Designing a minibinder against a thermonuclease family protein

The target is a thermonuclease family protein from Enterobacteriaceae; the sequence shown may be one domain of it.

Target sequence: MIRIRLVDIDAPEKSQPFGQRAKQKLSELVKDANDVAVSSTGKDRYGRTLAKVYVKKCQPACLAYYVNAEMVKSGLAWAYRYHGKATSPTMEELESRAKQAKTGLWSLPDAVEPWRYRYEHKTQ

The site takes in the target's first strand, a neighbouring helix, and the loops and strands around them. The binder has 65 residues, and its last strand pairs with that first strand.

Starting binder: MEFYRNGNRYEVRFDDGTIIRFTIDGKASITSKDAEFIEYFKIDDAVIIHFKGKDEFEFLFIPLN

A model of the two together, with the target as the first chain:
Amino acid sequence: MIRIRLVDIDAPEKSQPFGQRAKQKLSELVKDANDVAVSSTGKDRYGRTLAKVYVKKCQPACLAYYVNAEMVKSGLAWAYRYHGKATSPTMEELESRAKQAKTGLWSLPDAVEPWRYRYEHKTQ
Amino acid sequence: MEFYRNGNRYEVRFDDGTIIRFTIDGKASITSKDAEFIEYFKIDDAVIIHFKGKDEFEFLFIPLN
């Protein structure tokens, strides 16, 4: 039994623009999956497993989806950054493509990163 | 992490104060200051509970043998 946080990405807060769409996309990715694979990369200080999550869907041919990447590709998450540096070059590239295409979050003129949103609203 | 079972009901208590209660037959709930239940999924080899933690979307993955 594993409590999972998606590694290398940062999704919008629930009250933030696209937060509900991010929630819905995660549910859509997992819904009716034939298999779910979890690749642990570590744990945070709360005991959550930092993980890459893969789903396989067969209809009847099987397609594999990297859930973490699908969120960034759809413009529904940022590439996670630690001290200003992206933790995954793959996520950073996917984020850049979503920005260029103005996908999801990037269709907004002033997309605010979730860590900045949390900081600006934690005193309220 | 502390795990408890009472009949067909399961309870998991996490160090951040989040408590997740579930059954294998499709029921789940979360007691937490900031966390919110979203959806219960059952696939052939696992139960998956989708929820919003304090700052991010999370899953509880429960393998079935």

Every structure and outcome here comes from computation, and no affinity has been measured. Each step edits the parent, meaning the best design so far, and is compared with it. Edited positions always belong to the binder, and target residues are marked as such.

Step 1. Binder I48 packs against target V30 and V36, K54 grazes target E13, and F61 rests on target I2, I4, V36 and V38. Do I to D at position 48, K to L at position 54 and F to H at position 61 favour binding or disfavour it? Result: They are predicted to disfavour it strongly, and the parent stays. No reliable pose emerges. Putting a charge and a polar ring against a hydrophobic patch is a likely cause, though the edits cannot be separated.

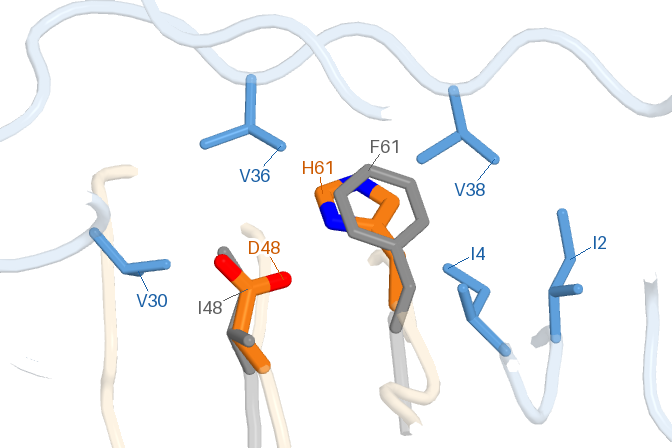
F to H at 61 and I to D at 48, overlaid on the parent's pose near target I2, I4, V30, V36 and V38, with old side chains gray, new ones orange and target residues blue. In every panel, a dashed line is a polar contact in that particular model; the text counts only contacts that most of the models share.

Step 2. Binder F57 sits among target A11, A22, K23 and L26, while F61 covers target I4, V36 and V38. How do F to S at position 57 and F to M at position 61 affect recognition? Result: Predicted recognition suffers badly, so both are dropped. The binder has no dependable placement. Serine probably leaves a hydrophobic pocket empty, but methionine may share the blame.

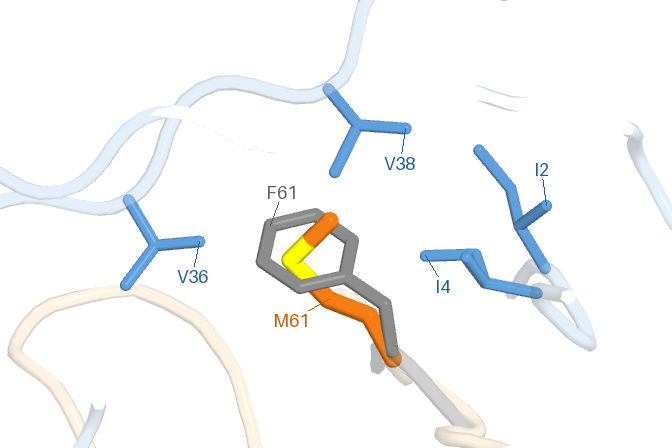
F to M at 61, overlaid on the parent's pose near target I2, I4, V36 and V38.

Step 3. Binder D55 lies near the like charge of target E13 and touches target R118, with a backbone hydrogen bond. Imagine the parent with only D to Q at position 55: how would affinity compare? Result: Predicted affinity is far lower, and D55 stays. The pose becomes uncertain. Removing a repulsion might have helped, so the contacts explain little; aspartate may shape this loop or suit the nearby arginine.

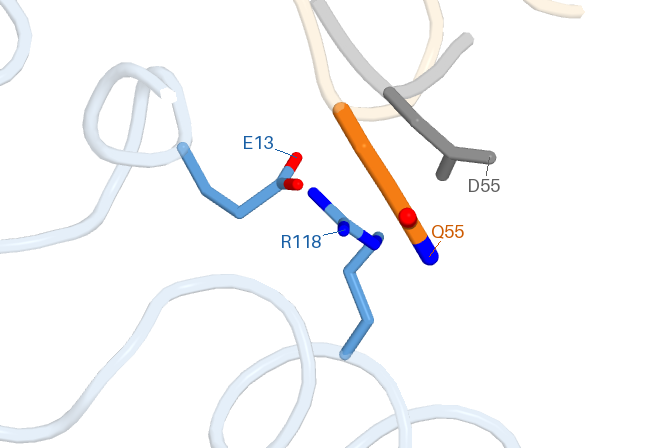
D to Q at 55, overlaid on the parent's pose near target E13 and R118.

Step 4. Binder F3 packs against target M1. Is F to L at position 3 a gain-of-affinity edit? Result: Yes, predicted affinity improves, and this becomes the parent. Leucine keeps the contact, and binder F22 now reaches target M1 too. The smaller side chain may let the methionine settle closer.

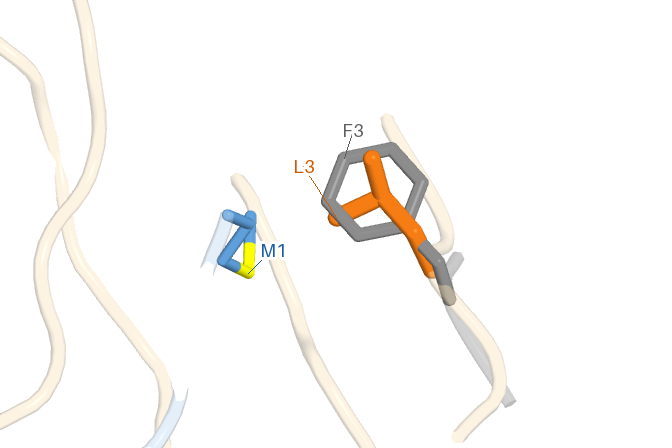
F to L at 3, beside target M1.

Step 5. Binder F61 makes a backbone hydrogen bond with target I2 and packs against target I4, V36 and V38. Does F to I at position 61 favour binding or disfavour it? Result: Neither, the prediction suggests, so the parent stays. Isoleucine keeps the backbone bond and touches target I4 and V36, but not V38. A branched hydrophobic residue seems able to replace the ring.

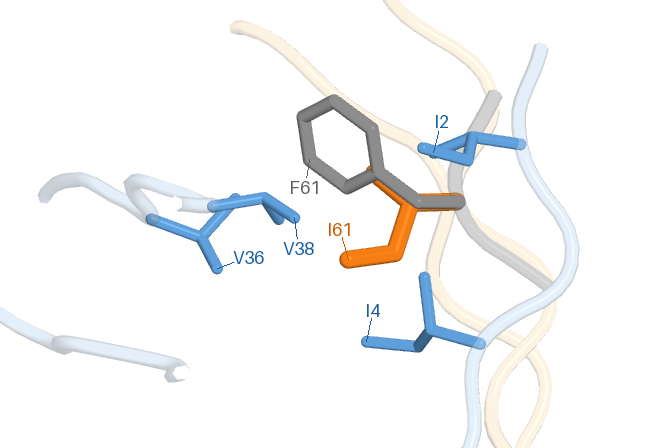
F to I at 61, with target I2, I4, V36 and V38.

Step 6. Binder T18 brushes target R3, H50 touches target K23 and L26 and hydrogen-bonds to target S27, and F61 lies on target I4, V36 and V38. What do T to I at position 18, H to A at position 50 and F to I at position 61 do to recognition? Result: Predicted recognition improves, and all three are carried forward. Binder I18 still brushes target R3, A50 only grazes target V30, and I61 keeps its backbone bond and target I4. Binder E36 gains a salt bridge to target K23, perhaps using room the histidine vacates. Since I61 alone was neutral, the other edits probably contribute.

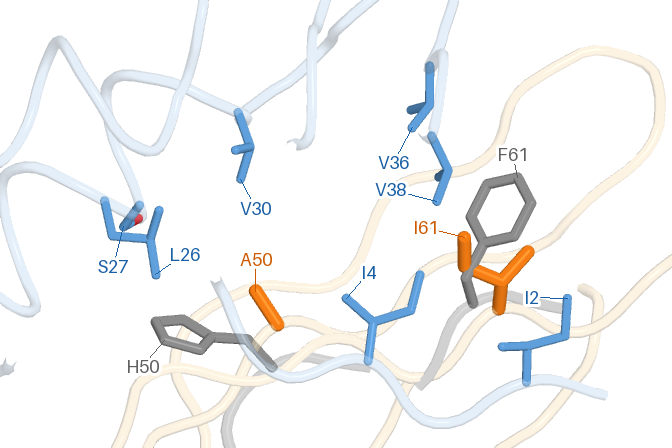
F to I at 61 and H to A at 50, with target I2, I4, L26, S27, V30 and V36.

Step 7. Binder E36 forms salt bridges with target K14 and K23, F41 touches target V30, A33 and V36, and F57 nestles among target L6, A11, A22, K23, L26 and M71. With E to D at position 36, F to Y at position 41 and F to H at position 57, how would affinity compare? Result: It is predicted to be much lower, and the edits are discarded. Binder D36 keeps both salt bridges, but Y41 loses target V36, and H57 loses target K23 and M71. A smaller, polar ring plausibly fills that pocket poorly, though it is not tested alone.

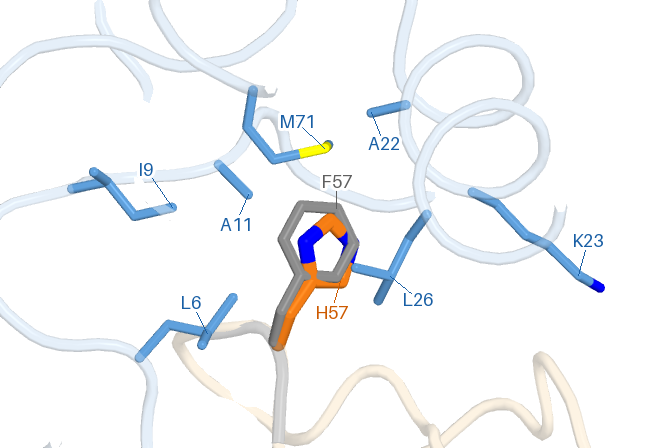
F to H at 57, with target L6, A11, A22, K23, L26 and M71.

Step 8. Binder I38 lies along target K23, L26 and S27, and E58 forms salt bridges with target R3 and R48. Do I to Q at position 38 and E to Y at position 58 bring a gain of affinity? Result: No, computed affinity falls sharply, and the parent stands. Glutamine hardly reaches target K23, while tyrosine packs against target R3, R5 and R48 without balancing their charge. Binder E36 also loses its bridge to target K23. Lost charge pairing and lost helix packing could both matter.

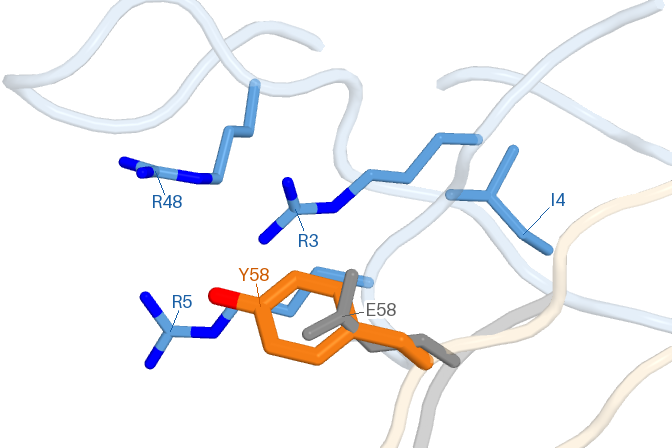
E to Y at 58, with target R3, R5 and R48.

Step 9. Binder E39 hydrogen-bonds to target S27 and touches target V30 and K31, F41 meets target V30, A33 and V36, and L60 meets target M1 and R3. Do E to A at position 39, F to Y at position 41 and L to E at position 60 favour binding or disfavour it? Result: They heavily disfavour predicted binding, and none is kept. No trustworthy pose is found. Alanine cannot make the side-chain hydrogen bond, and the other edits add polarity at hydrophobic contacts; any could be responsible.

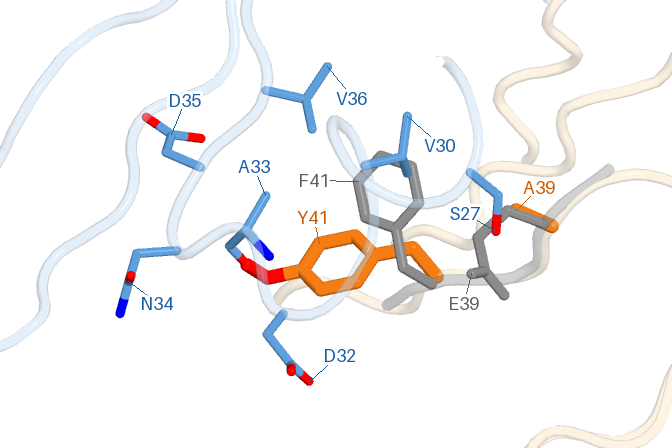
F to Y at 41 and E to A at 39, with target S27, V30, A33 and V36.

Step 10. Binder E39 bonds to target S27, and L60 packs against target M1 and R3. How does recognition respond to E to I at position 39 and L to M at position 60? Result: Modelled recognition suffers, so the parent remains. Isoleucine touches target K23 and S27 without a hydrogen bond, and methionine loses target R3. Binder D55 gains a salt bridge to target R118, apparently too little to compensate.

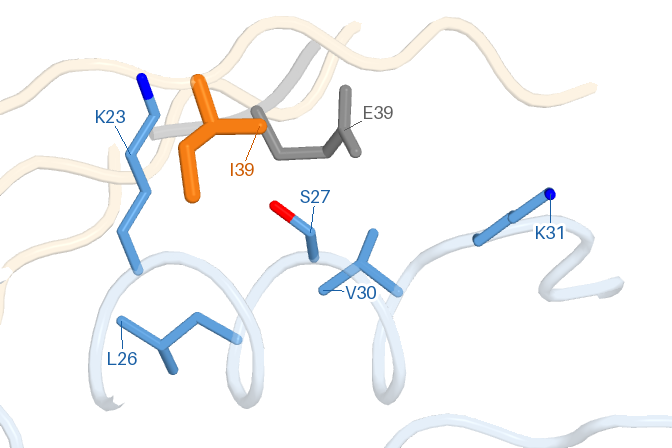
E to I at 39, with target K23, S27, V30 and K31.

Step 11. Binder F14 packs against target R3, and F57 fills the pocket around target L6, A22 and L26. Imagine F to K at position 14 with F to M at position 57: how would affinity compare? Result: Predicted affinity is far lower, and both edits are set aside. The binder cannot be placed with confidence. Lysine may repel the arginine, and flexible methionine may fill the pocket less well than a ring.

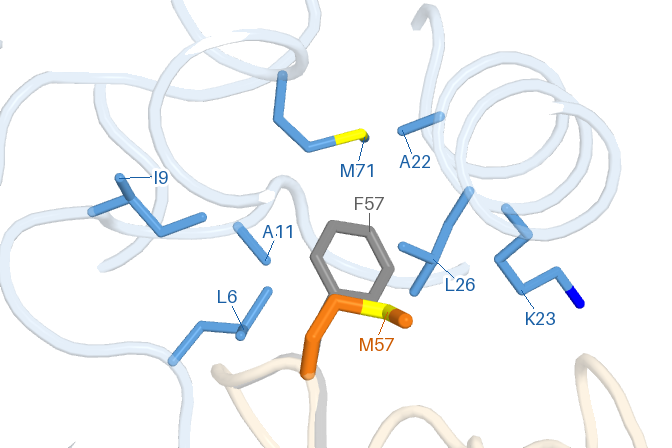
F to M at 57, overlaid on the parent's pose near target L6, A11, A22, L26 and M71.

Step 12. Binder N6 has no lasting contact with the target. Is N to D at position 6 a gain-of-affinity edit? Result: No, predicted affinity is about unchanged, and N6 stays. Aspartate makes no steady contact either, so its charge probably has little to act on.

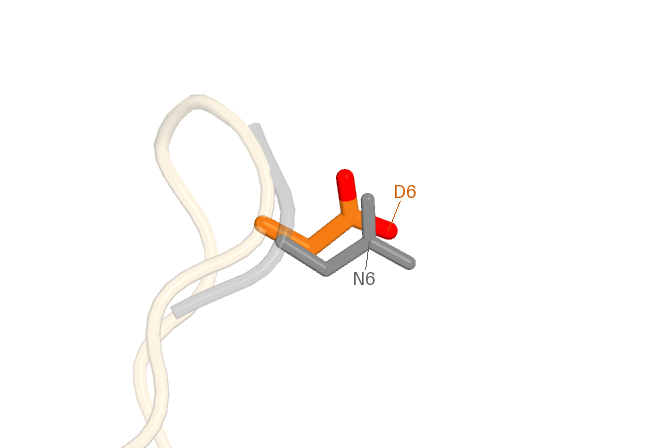
N to D at 6, with no target residue near enough to draw.

Step 13. Binder L3 rests against target M1. Does L to F at position 3, reversing step 4, favour binding or disfavour it? Result: Neither, by prediction, and L3 is retained. Phenylalanine also packs against target M1. Leucine's earlier advantage may depend on the surrounding residues; the contacts do not settle it.

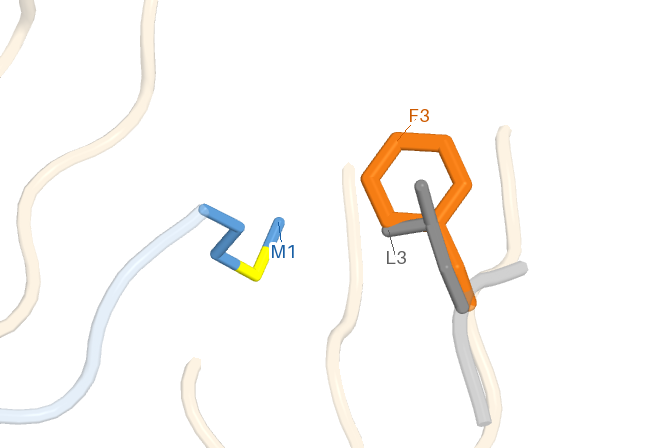
L to F at 3, beside target M1.

Step 14. Binder E58 pairs with target R3 and R48. What does E to D at position 58 do to recognition? Result: Predicted recognition looks essentially the same, so E58 stays. The shorter aspartate keeps the salt bridge to target R3, loses the one to R48 and touches R5. Negative charge among these arginines seems to matter more than reach.

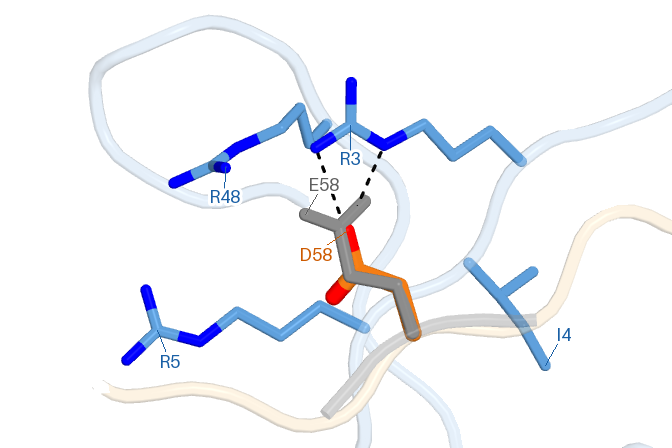
E to D at 58, with target R3, R5 and R48.

Step 15. Binder E39 bonds to target S27, F59 covers target L6, L26, V30 and V53, and L60 touches target M1 and R3. With E to Q at position 39, F to L at position 59 and L to Q at position 60, how would affinity compare? Result: Predicted affinity is comparable, and the parent is kept. Binder Q39 preserves the hydrogen bond, suggesting that charge is dispensable there. Binder L59 keeps the backbone pairing with target I4 but packs only against target I4 and V53, while Q60 bonds to the backbone of target I2. Gains and losses may cancel.

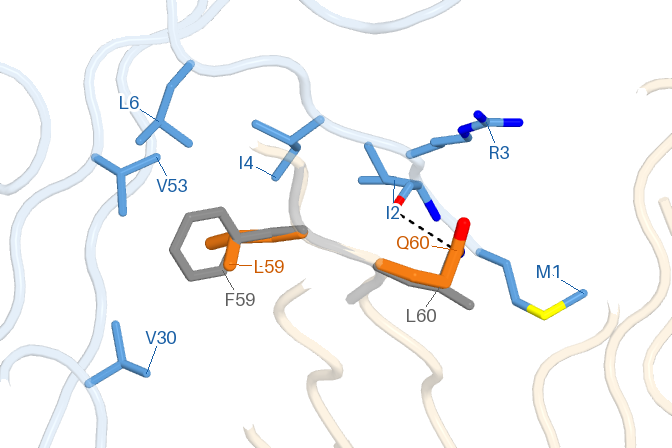
F to L at 59 and L to Q at 60, with target I2, R3, I4, L6, V30 and V53.

Step 16. Binder I62 packs against target M1. Does I to V at position 62 bring a gain of affinity? Result: No, computed affinity barely moves, and I62 remains. Valine makes the same contact, so the extra carbon appears unnecessary.

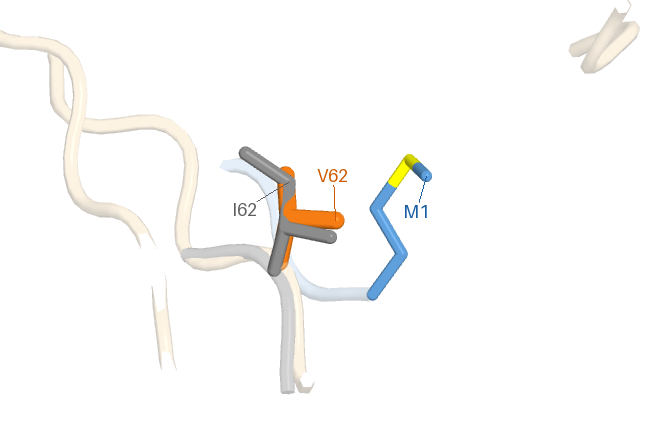
I to V at 62, beside target M1.

Step 17. Binder A46 has no steady target contact, and L60 lies on target M1 and R3. Do A to S at position 46 and L to V at position 60 favour binding or disfavour it? Result: They favour predicted binding, and both enter the parent. Serine stays clear of the target, and valine only skims target M1, I2 and R3. The binder's own M1 now packs against target I2 and R3. Valine suits a strand and may make room for this, though serine could also contribute.

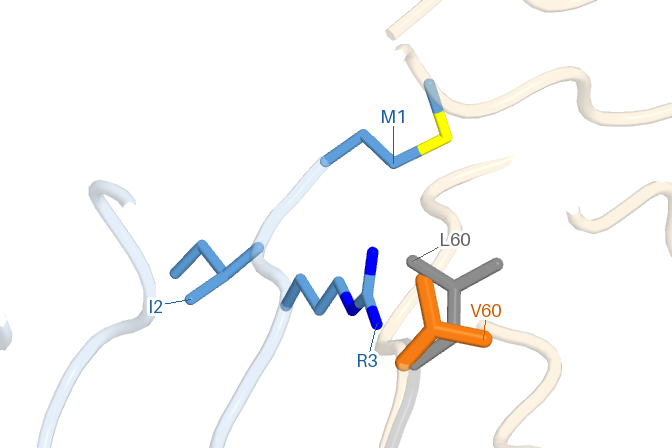
L to V at 60, with target M1, I2 and R3.

Step 18. Binder F57 occupies its pocket, reaching target P12 and M71, V60 skims the target's first strand, and P63 touches target M1. How do F to M at position 57, V to F at position 60 and P to I at position 63 affect recognition? Result: Predicted recognition suffers, and the parent holds. Binder M57 loses target P12 and M71, F60 packs against target M1, and I63 makes no steady contact. Binder M1 loses target I2 and R3. An underfilled pocket and crowding at position 60 are both plausible causes.

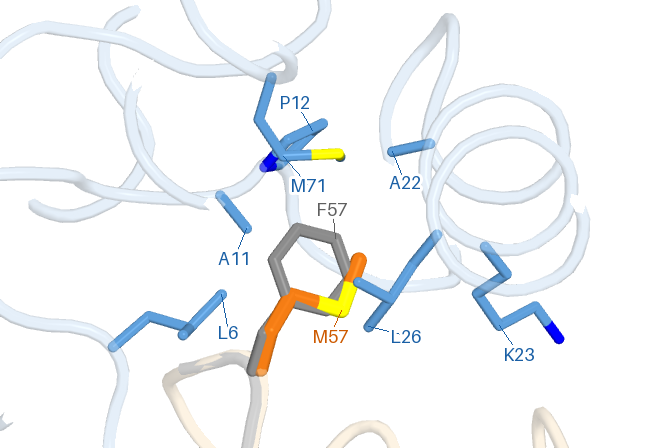
F to M at 57, with target L6, P12, A22, L26 and M71.

Step 19. Binder V12 touches target M1, and F41 touches target V30 and A33. With V to W at position 12 and F to M at position 41, how would affinity compare? Result: Predicted affinity is lower, and neither edit is adopted. Tryptophan still meets target M1, but binder M1 loses its hold on the target's first strand, perhaps displaced by the bulk. Binder M41 keeps only target V30, which may also cost.

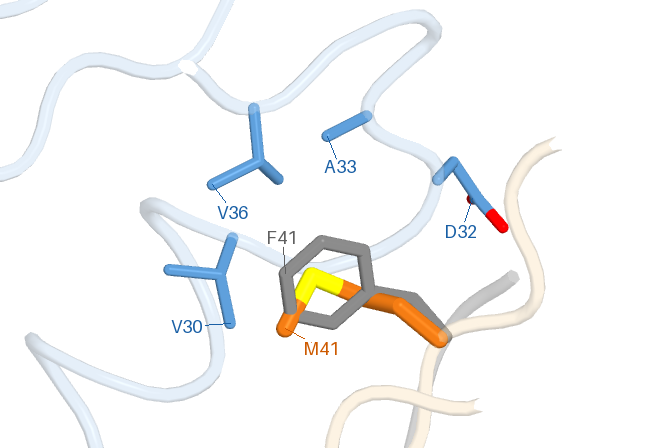
F to M at 41, with target V30, A33 and V36.

The best design overall comes from step 17. It differs from the start by L3, I18, S46, A50, V60 and I61, and is predicted to bind far better, with a confidently modelled interface.

Final binder: MELYRNGNRYEVRFDDGIIIRFTIDGKASITSKDAEFIEYFKIDDSVIIAFKGKDEFEFVIIPLN

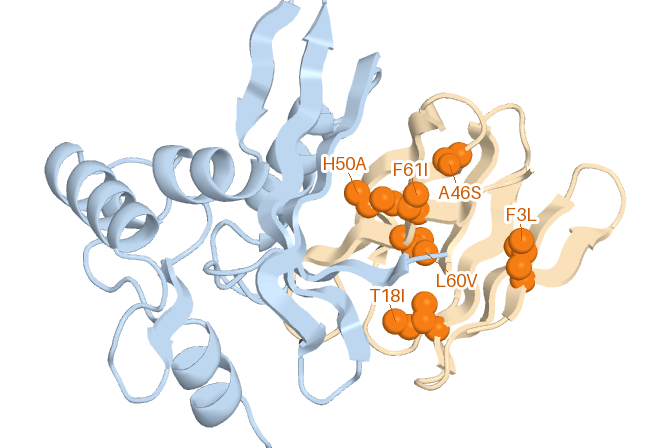
The final complex, with the target pale blue, the binder pale orange and side chains that differ from the start as orange spheres.

What does this target want? The predictions favour a hydrophobic edge strand, with binder positions 57, 59 and 61 pairing with the backbone of target L6, I4 and I2. Phenylalanine suits the pocket at 57: every replacement fares worse, though always alongside other edits. Position 61 accepts phenylalanine or isoleucine, and 59 tolerates leucine in one combination. Hydrophobic residues at binder positions 38, 41 and 48 cover the target's helix and the patch around its V36.

Around that core, the predictions favour an acid at binder position 58 facing target R3, an acid at 36 facing target K23, glutamate or glutamine at 39 for target S27, and aspartate kept at 55. The gains come with smaller side chains at 3, 50 and 60, although only the first is isolated, and its reversal later makes little difference. They argue against polar groups on the hydrophobic patches, positive charge beside target R3, and added bulk at binder positions 12 and 60, each a caution drawn from combined edits.